Scientist: The chemical problem at this site is that it is neither purely greasy nor purely polar. Helices on the target offer nonpolar side chains set among lysine, aspartate, arginine and tyrosine, so a binder has to cover the first group without leaving the second unsatisfied. The target is a DUF3368 domain-containing protein from the Asgard group, and the binder is a 75-residue helical miniprotein.
Target sequence: MIAIVNSSPLIYLGKLGLLDLLQRLFDQVFTVGTVKVEVLDTSESEYATLQSAFSDWLTVSEVPESPLAGKLNEMGLHQGEVDALVLAYHIKKQKSDSVIVIDDLAARDVARTLGLRMTGTIGIILSATKKGILSKKESHAKVRSLVEETTFHMSAALYSRVLSELE
Starting binder: DLLERFERVRRSYPLSERTTAAFQRAYTVFRFLQENGDEDRAKLLEEMLDFLERGAGNPDEEEFRDKMDFFFSNQ

A model of the two together, with the target as the first chain:
């Protein structure tokens, strides 16, 4: 399975020390140049782990020209999201088994309308838990750290459901 | 005309700016899919509008959001 990963999951998995989950869950992990430029910030704690991943298993793919890009730009989506969605749609049209890893609600609305399989930062942690890569205890601690120690936004309903699943 | 149907459905619910924007995004993406020959996904625009038009009595924004979530969950 191919993953196309946006900025938010890279940043927050990086901050949690869980960036390698992407490599362990997927056969290939792609992102786009606009996302790479955005997330490689030397002032951030996750810089070194992201730089290491980009040098090893996290591949920057070129974004094909598409009339979809123009439509998404008109919606006011961030350019990293536009590029990730265009790449993911292109890969879906090639009938490759793929998932977009994205957190932004507007971008997720677009992804579901395009028929893209999708998940987000929390979904990656939950998938790793179900596969036994993380224990439920480790996953619970990481989700709590994400909510309490970062600017990551999660609704109370989602948080409650996630904690129940990690019980 | 699909645009006219979209506008009638949008006005038939008391939507916030955020929910209106979400509905507009879905419409715009479905029209892109039609223009690019994705026939299986493109049919979903009319199905979505049909589903939303079949509203009961006194529709509100929560009903609209629930219908949209249900519609996409059954694809």
């Amino acid at each position: 399975m191919i993953a196309i990963v946006n900025s938010s999951p890279l940043i927050y998995l990086g901050k949690l020390g869980l960036l390698d989950l992407l490599q362990r869950l997927f056969d290939q992990v792609f992102t786009v140049g606009t996302v790479k430029v955005e997330v490689l910030d030397t002032s951030e704690s996750e810089y070194a782990t992201l730089q290491s991943a980009f040098s090893d298993w996290l591949t920057v793919s070129e974004v094909p020209e598409s009339p979809l890009a123009g439509k998404l730009n008109e919606m006011g989506l961030h350019q990293g999201e536009v590029d990730a969605l265009v790449l993911a749609y292109h890969i879906k049209k090639q009938k490759s088994d793929s998932v977009i890893v994205i957190d932004d609600l507007a971008a997720r609305d677009v992804a579901r309308t395009l028929g893209l399989r999708m998940t987000g930062t929390i979904g990656i942690i939950l998938s790793a838990t179900k596969k036994g890569i993380l224990s439920k205890k480790e996953s619970h601690a990481k989700v709590r750290s994400l909510v309490e120690e970062t600017t990551f936004h999660m609704s109370a309903a989602l948080y409650s459901r996630v904690l129940s699943e990690l019980e | 005309d699909l645009l006219e149907r979209f506008e009638r459905v949008r006005r038939s619910y008391p939507l916030s700016e955020r929910t209106t924007a979400a509905f507009q995004r879905a419409y715009t993406v479905f029209r892109f899919l039609q223009e690019n020959g994705d026939e299986d996904r493109a049919k979903l625009l009319e199905e979505m509008l049909d589903f939303l038009e079949r509203g009961a009595g006194n529709p509100d924004e929560e009903e609209f959001r629930d219908k949209m979530d249900f519609f996409f969950s059954n694809q």

Colleague: Nothing here comes from a binding experiment; structures and effects alike are computed. In the starting model, the binder's helix 2 does most of the covering. Its Arg25 pairs with the target's Asp109, and Val29 and Leu33 lie against Leu114. From helix 4, Asp69 pairs with the target's Arg112. That design is the first reference.

Scientist: Start with Phe32→Trp, on helix 2. Phe32 sits against the target's Pro67, Leu68, Lys71 and Tyr89. Relative to the reference, would this mutation be expected to raise or lower binding?

Colleague: Raise it, most likely; the mutant is predicted to be better and becomes the reference. Trp32 covers the same four residues, probably with more aromatic surface. Nearby, Val29 now reaches Met75, Asp38 forms a salt bridge with Lys93, and Arg41 lies against Leu114.

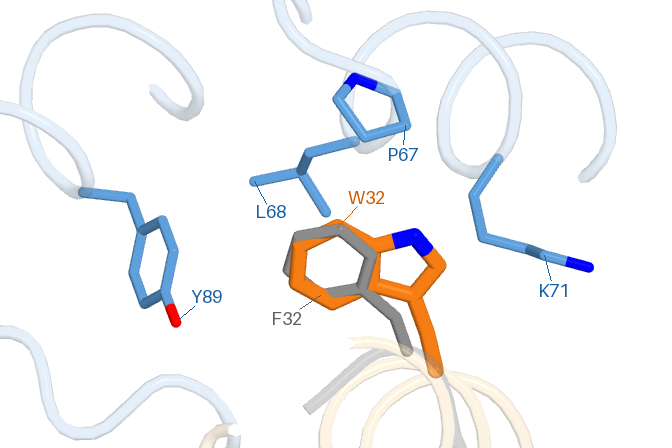
Phe32→Trp with the target's Pro67, Leu68, Lys71 and Tyr89; the old side chain is gray, the new one orange and the target's residues blue. Throughout, dashed lines are the polar contacts of just the one model drawn; the text goes by what most predictions agree on, which may be fewer bonds.

Scientist: Next, Thr28→Leu + Trp32→Ala + Met68→Tyr. Thr28 covers Lys71 and Met75, Trp32 has the contacts you just gave, and Met68, on helix 4, only grazes Arg112. Classify the effect on interface affinity: enhancing, neutral or detrimental?

Colleague: Detrimental, and strongly so by prediction, so the reference stays. The model gives no trustworthy placement for this mutant, which leaves no new contacts to read. Losing the large aromatic at 32 probably matters, but the three mutations can't be separated.

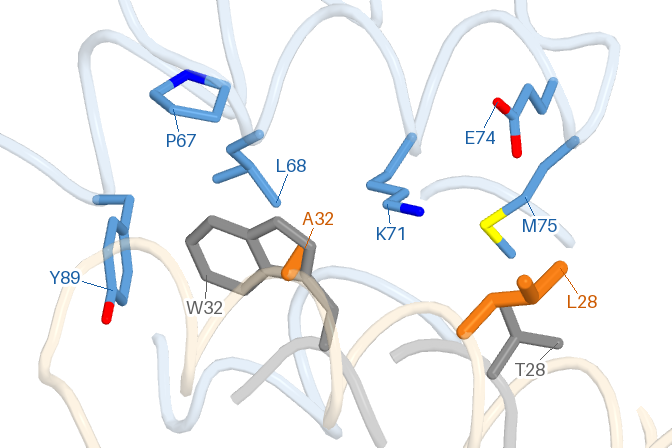
Thr28→Leu and Trp32→Ala, with the target's Pro67, Leu68, Lys71, Glu74, Met75 and Tyr89.

Scientist: Asn36→Gln is a single mutation near the end of helix 2, where Asn36 has only a slight contact with Pro67. Before I put it on the order sheet, tell me: does it hurt binding to the target?

Colleague: Yes, predicted binding suffers badly, and the reference is unchanged. Gln36 has no lasting contact, and the binder shifts. Val29 loses Met75, Trp32 loses Pro67, and Asp38 loses its H-bond to Tyr89. The extra length of Gln may be hard to accommodate.

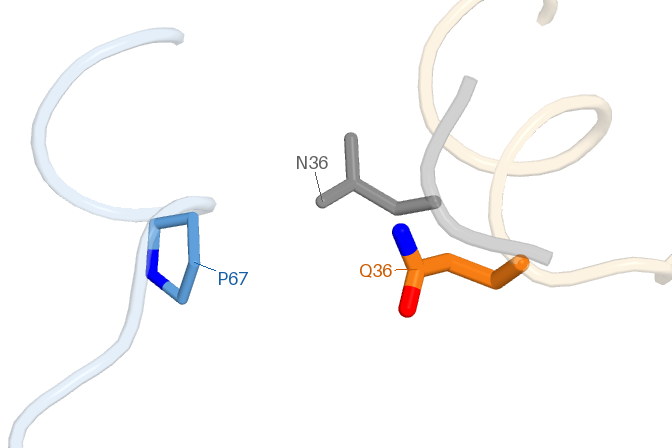
Asn36→Gln, with the target's Pro67.

Scientist: Then Asn36→Gln + Asp38→Glu + Asp66→Glu. In the reference, Asp38, in a loop, has an H-bond to Tyr89 and a salt bridge with Lys93, while Asp66, on helix 4, touches nothing on the target. Does this make the binder a better binder?

Colleague: No, a worse one by prediction, though the drop is smaller than for Asn36→Gln alone. It isn't kept. Glu38 holds Lys93 but not the H-bond to Tyr89, Gln36 still grazes Pro67, and Glu66 touches nothing. The pose shifts: Phe30 leaves Thr113, while Arg18 gains Leu105 and Glu39 pairs with Lys92. The contacts don't explain why the loss is milder.

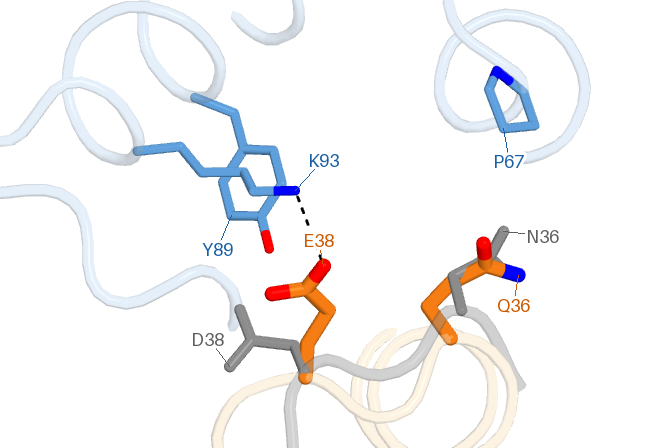
Asn36→Gln and Asp38→Glu, with the target's Pro67, Tyr89 and Lys93.

Scientist: I would appreciate it if you could let me know whether Val29→Ile + Leu33→Val + Asp69→Thr tends to improve or spoil binding. Val29 covers Met75, Val110, Thr113 and Leu114; Leu33 covers Tyr89 and Leu114; Asp69 pairs with Arg112.

Colleague: It tends to spoil it, by a large predicted margin, so the reference stands. Ile29 keeps all four contacts. Val33 merely brushes Leu114, and Thr69 has no lasting contact. A shorter side chain at 33 and a lost charge at 69 are likely contributors, in unknown shares.

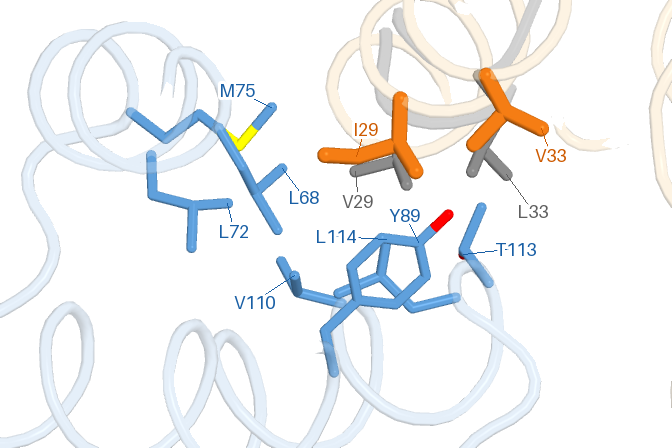
Val29→Ile and Leu33→Val, with the target's Leu68, Leu72, Met75, Tyr89, Val110, Thr113 and Leu114.

Scientist: Now Asp38→Glu by itself, with Asp38 still bound to Tyr89 and Lys93. Would it be expected to raise or lower binding?

Colleague: Lower it, most likely, and by a lot; the mutant is dropped. Glu38 keeps the salt bridge with Lys93 but loses the H-bond to Tyr89. Trp32 also loses Pro67, and Arg41 loses Leu114 and Gly115. The charge is the same, so the added length is the likelier problem.

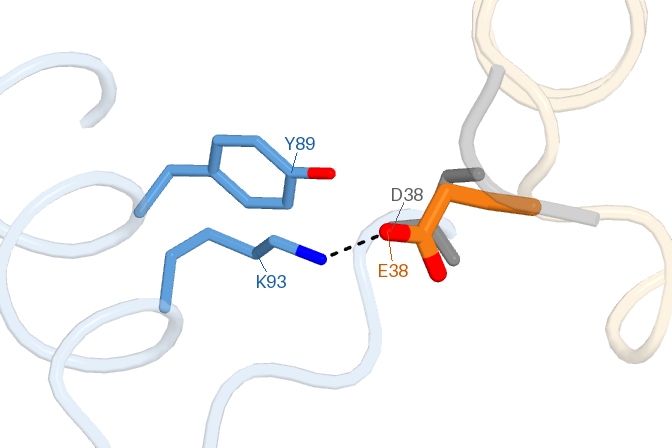
Asp38→Glu, with the target's Tyr89 and Lys93.

Scientist: Asn58→Ser is in a loop, and Asn58 has no steady contact with the target. Enhancing, neutral or detrimental?

Colleague: Neutral, as predicted. Ser58 doesn't touch the target either, which probably explains it. With nothing gained, the reference keeps Asn58.

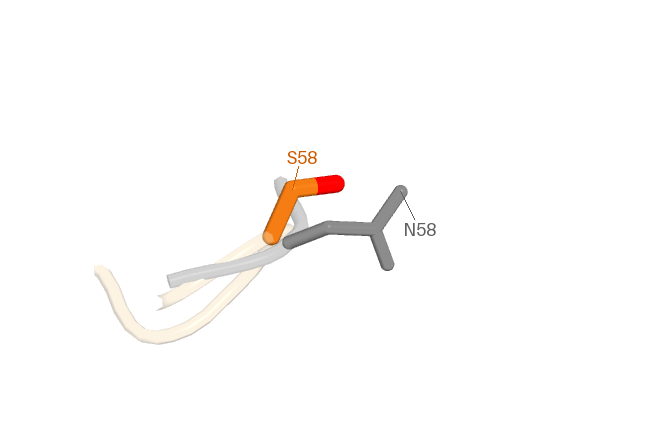
Asn58→Ser, with no target residue close enough to be drawn.

Scientist: Arg41→Lys + Asp69→Trp + Phe72→Arg changes helices 3 and 4. Arg41 H-bonds to the backbone of Arg112 and Thr113 and lies on Leu114 and Gly115; Asp69 pairs with Arg112; Phe72 covers Arg112 and Thr113. Before this goes on the order sheet, does it hurt binding?

Colleague: Yes, predicted binding suffers greatly, and the reference remains. Lys41 has no steady contact. Trp69 lies on Arg112 and H-bonds to it through its own backbone, while Arg72 just grazes that same arginine. The pose shifts too. Swapping a negative charge for a neutral ring, and adding a positive one, probably suits Arg112 poorly.

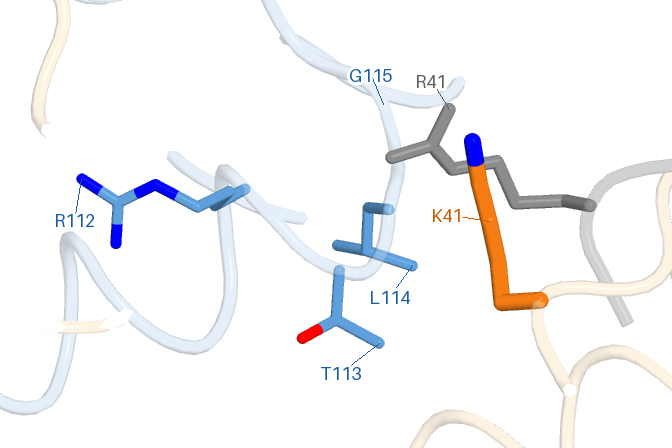
Arg41→Lys, with the target's Arg112, Thr113, Leu114 and Gly115.

Scientist: Does Arg18→Tyr + Ala22→Glu + Phe72→Leu make this a better binder? Arg18 and Ala22, both on helix 2, lightly touch Leu105 and Asp109 respectively, and Phe72 covers Arg112 and Thr113.

Colleague: No, a far worse one in the predictions, so it isn't adopted. Tyr18 still only grazes Leu105. Glu22 lies against Asp109, and Leu72 keeps Arg112 but loses Thr113. Two negative charges side by side at Asp109 are a likely cost, though the mutations aren't tested apart.

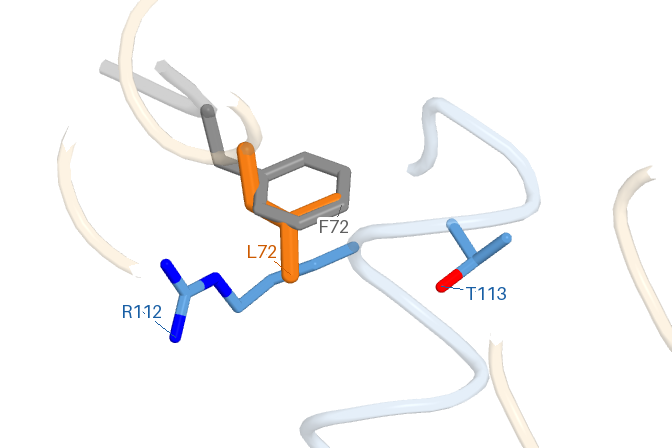
Phe72→Leu, with the target's Arg112 and Thr113.

Scientist: Please let me know whether Ala22→Met + Ala26→Val + Asp66→Glu tends to improve or spoil binding. Ala22 skims Asp109, Ala26 skims Thr113, and Asp66 is clear of the target.

Colleague: It tends to improve it, by prediction, and this mutant is the new reference. Met22 now lies against Asp109, Val26 lightly touches Asp109 and Thr113, and Glu66 still touches nothing. Asp38 loses its salt bridge with Lys93 but keeps Tyr89. Extra nonpolar surface on helix 2 may help, but the three mutations share the credit.

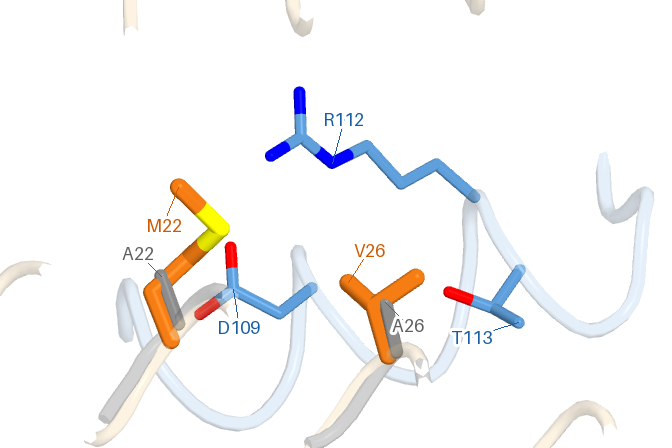
Ala22→Met and Ala26→Val, with the target's Asp109, Arg112 and Thr113.

Scientist: From that reference, take Met22→Gln + Asp38→Glu + Phe72→Ala. Met22 covers Asp109, Asp38 H-bonds to Tyr89, and Phe72 covers Arg112 and Thr113. Raise or lower?

Colleague: Lower it, most likely, and severely; the reference holds. Yet the contacts look intact: Gln22 stays on Asp109, Glu38 keeps Tyr89 and adds a salt bridge with Lys93, and Ala72 still meets Arg112 and Thr113. They don't explain the loss, although Ala72 probably covers less surface than Phe.

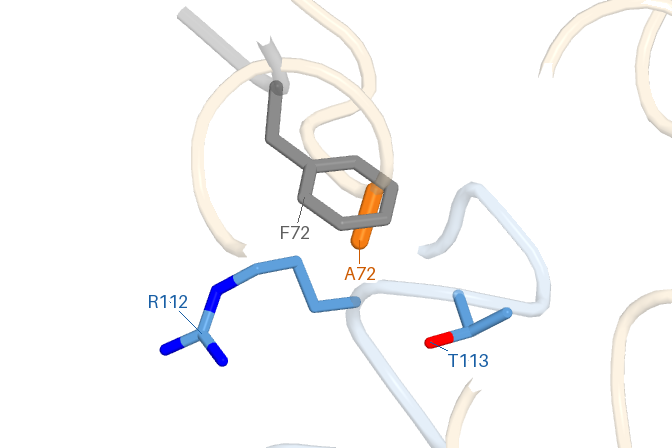
Phe72→Ala, with the old binder laid onto the new pose and the target's Arg112 and Thr113.

Scientist: Classify Met22→Ala + Phe30→Val + Asp38→Lys for me. Phe30 lies against Thr113; Met22 and Asp38 are as before.

Colleague: Detrimental, by a wide predicted margin, and not carried forward. Ala22, Val30 and Lys38 keep only faint contact with Asp109, Thr113 and Tyr89. The pose shifts, and Glu39 takes up an H-bond to Tyr89 and a salt bridge with Lys92. A positive charge at 38, in a neighborhood with target lysines, is probably unfavorable.

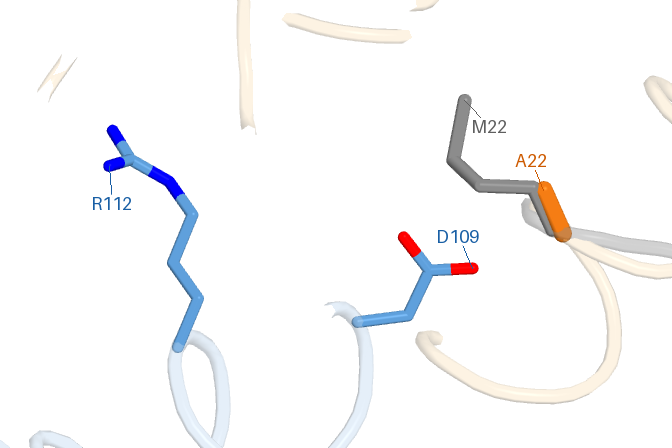
Met22→Ala, with the target's Asp109 and Arg112.

Scientist: Before I order Met22→Phe + Leu33→Val + Asp38→Asn, does it hurt binding? Leu33 covers Tyr89 and Leu114, and the other two keep their reference contacts.

Colleague: Yes, predicted binding suffers heavily, and the reference stays. No reliable pose emerges, so there are no new contacts to interpret. Less nonpolar bulk at 33 may contribute, but nothing isolates it.

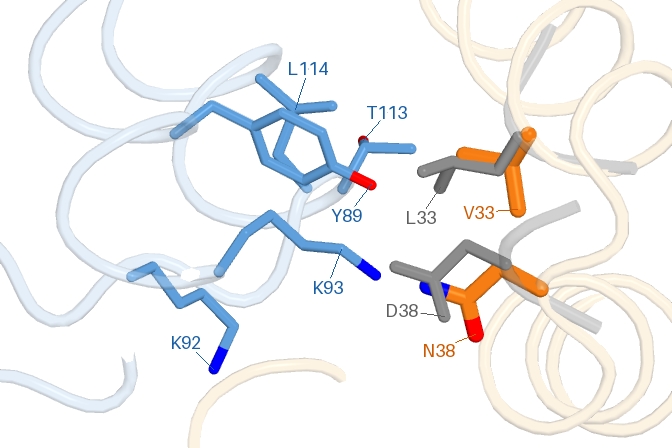
Leu33→Val and Asp38→Asn, with the target's Tyr89, Lys92, Lys93, Thr113 and Leu114.

Scientist: Does Thr28→Ala + Val29→Leu + Arg41→His make it a better binder? Thr28 covers Lys71 and Met75, Val29 its usual four residues, and Arg41 the backbone of Arg112 and Thr113, plus Leu114 and Gly115.

Colleague: No, a much worse one by prediction, so nothing changes in the reference. Ala28 has only light contact with Lys71 and Met75. Leu29 keeps all four partners. His41 H-bonds to the backbone of Thr113 and Leu114 but no longer to that of Arg112. Trp32 and Leu33 both lose Tyr89. The smaller side chain at 28 probably gives up some cover.

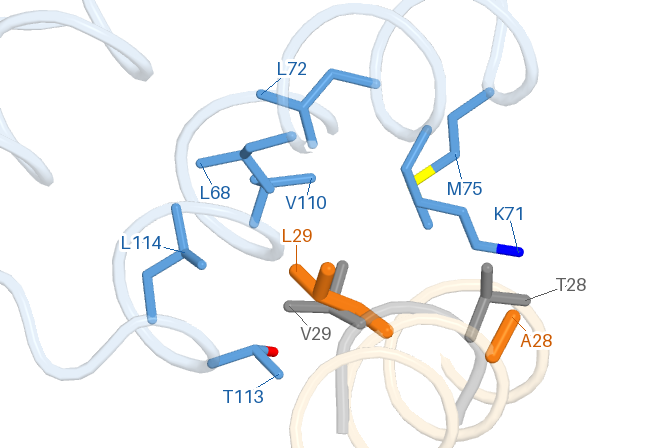
Thr28→Ala and Val29→Leu, with the target's Leu68, Lys71, Leu72, Met75, Val110, Thr113 and Leu114.

Scientist: And Val26→Gln alone, where Val26 lightly touches Asp109 and Thr113: does it tend to improve or spoil binding?

Colleague: It tends to spoil it, by a plain rather than a large predicted margin, and Val26 stays. Gln26 lightly touches Asp109, Arg112 and Thr113, and Asp38 regains Lys93, but Phe72 loses Thr113. A polar side chain is probably costlier to bury here.

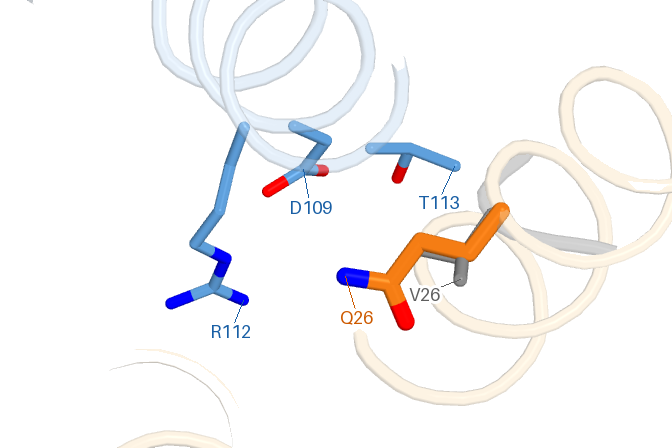
Val26→Gln, with the target's Asp109, Arg112 and Thr113.

Scientist: So which design is the overall best?

Colleague: The reference carrying Phe32→Trp, Ala22→Met, Ala26→Val and Asp66→Glu. It is predicted to be far better than the start.
Best design: DLLERFERVRRSYPLSERTTAMFQRVYTVFRWLQENGDEDRAKLLEEMLDFLERGAGNPDEEEFREKMDFFFSNQ

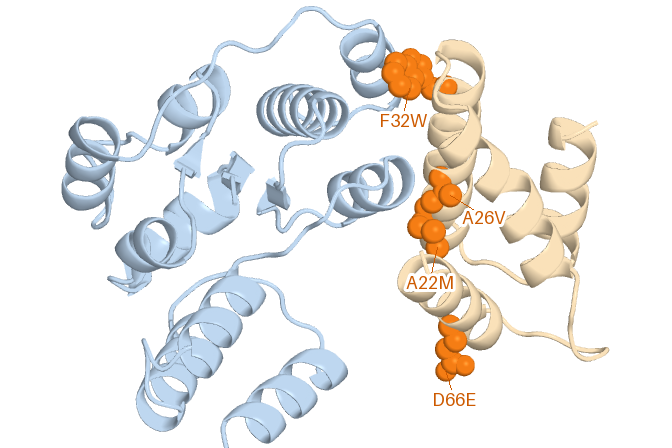
The whole final complex, with the target pale blue, the binder pale orange and the side chains that differ from the start as orange spheres.

Scientist: What does this target want from a binder, then?

Colleague: The predictions favor a helix 2 that presents nonpolar side chains, with a large aromatic at 32 over Pro67, Leu68, Lys71 and Tyr89. Trp over Phe is the clearest gain, since it is tested alone. At 26, Val is favored over Gln, also tested alone. Met22 arrives with partners, so its own share is unknown; Glu there puts like charge beside Asp109.

Position 38 wants a short acid: Glu alone is far worse, and Asn and Lys fail in combinations. Asn36 is best left alone, because even Gln is costly despite the slight contact. Keep Leu33 for Tyr89 and Leu114, Arg41 for the backbone of Arg112 and Thr113, Asp69 for Arg112, and Phe72 for Arg112 and Thr113. Every mutant that changes one of those four is far worse, but always with other mutations, so that advice is less certain. The same doubt covers Thr28 and Phe30. Away from the target, Asn58→Ser makes no difference, so effort is better spent on the contact face.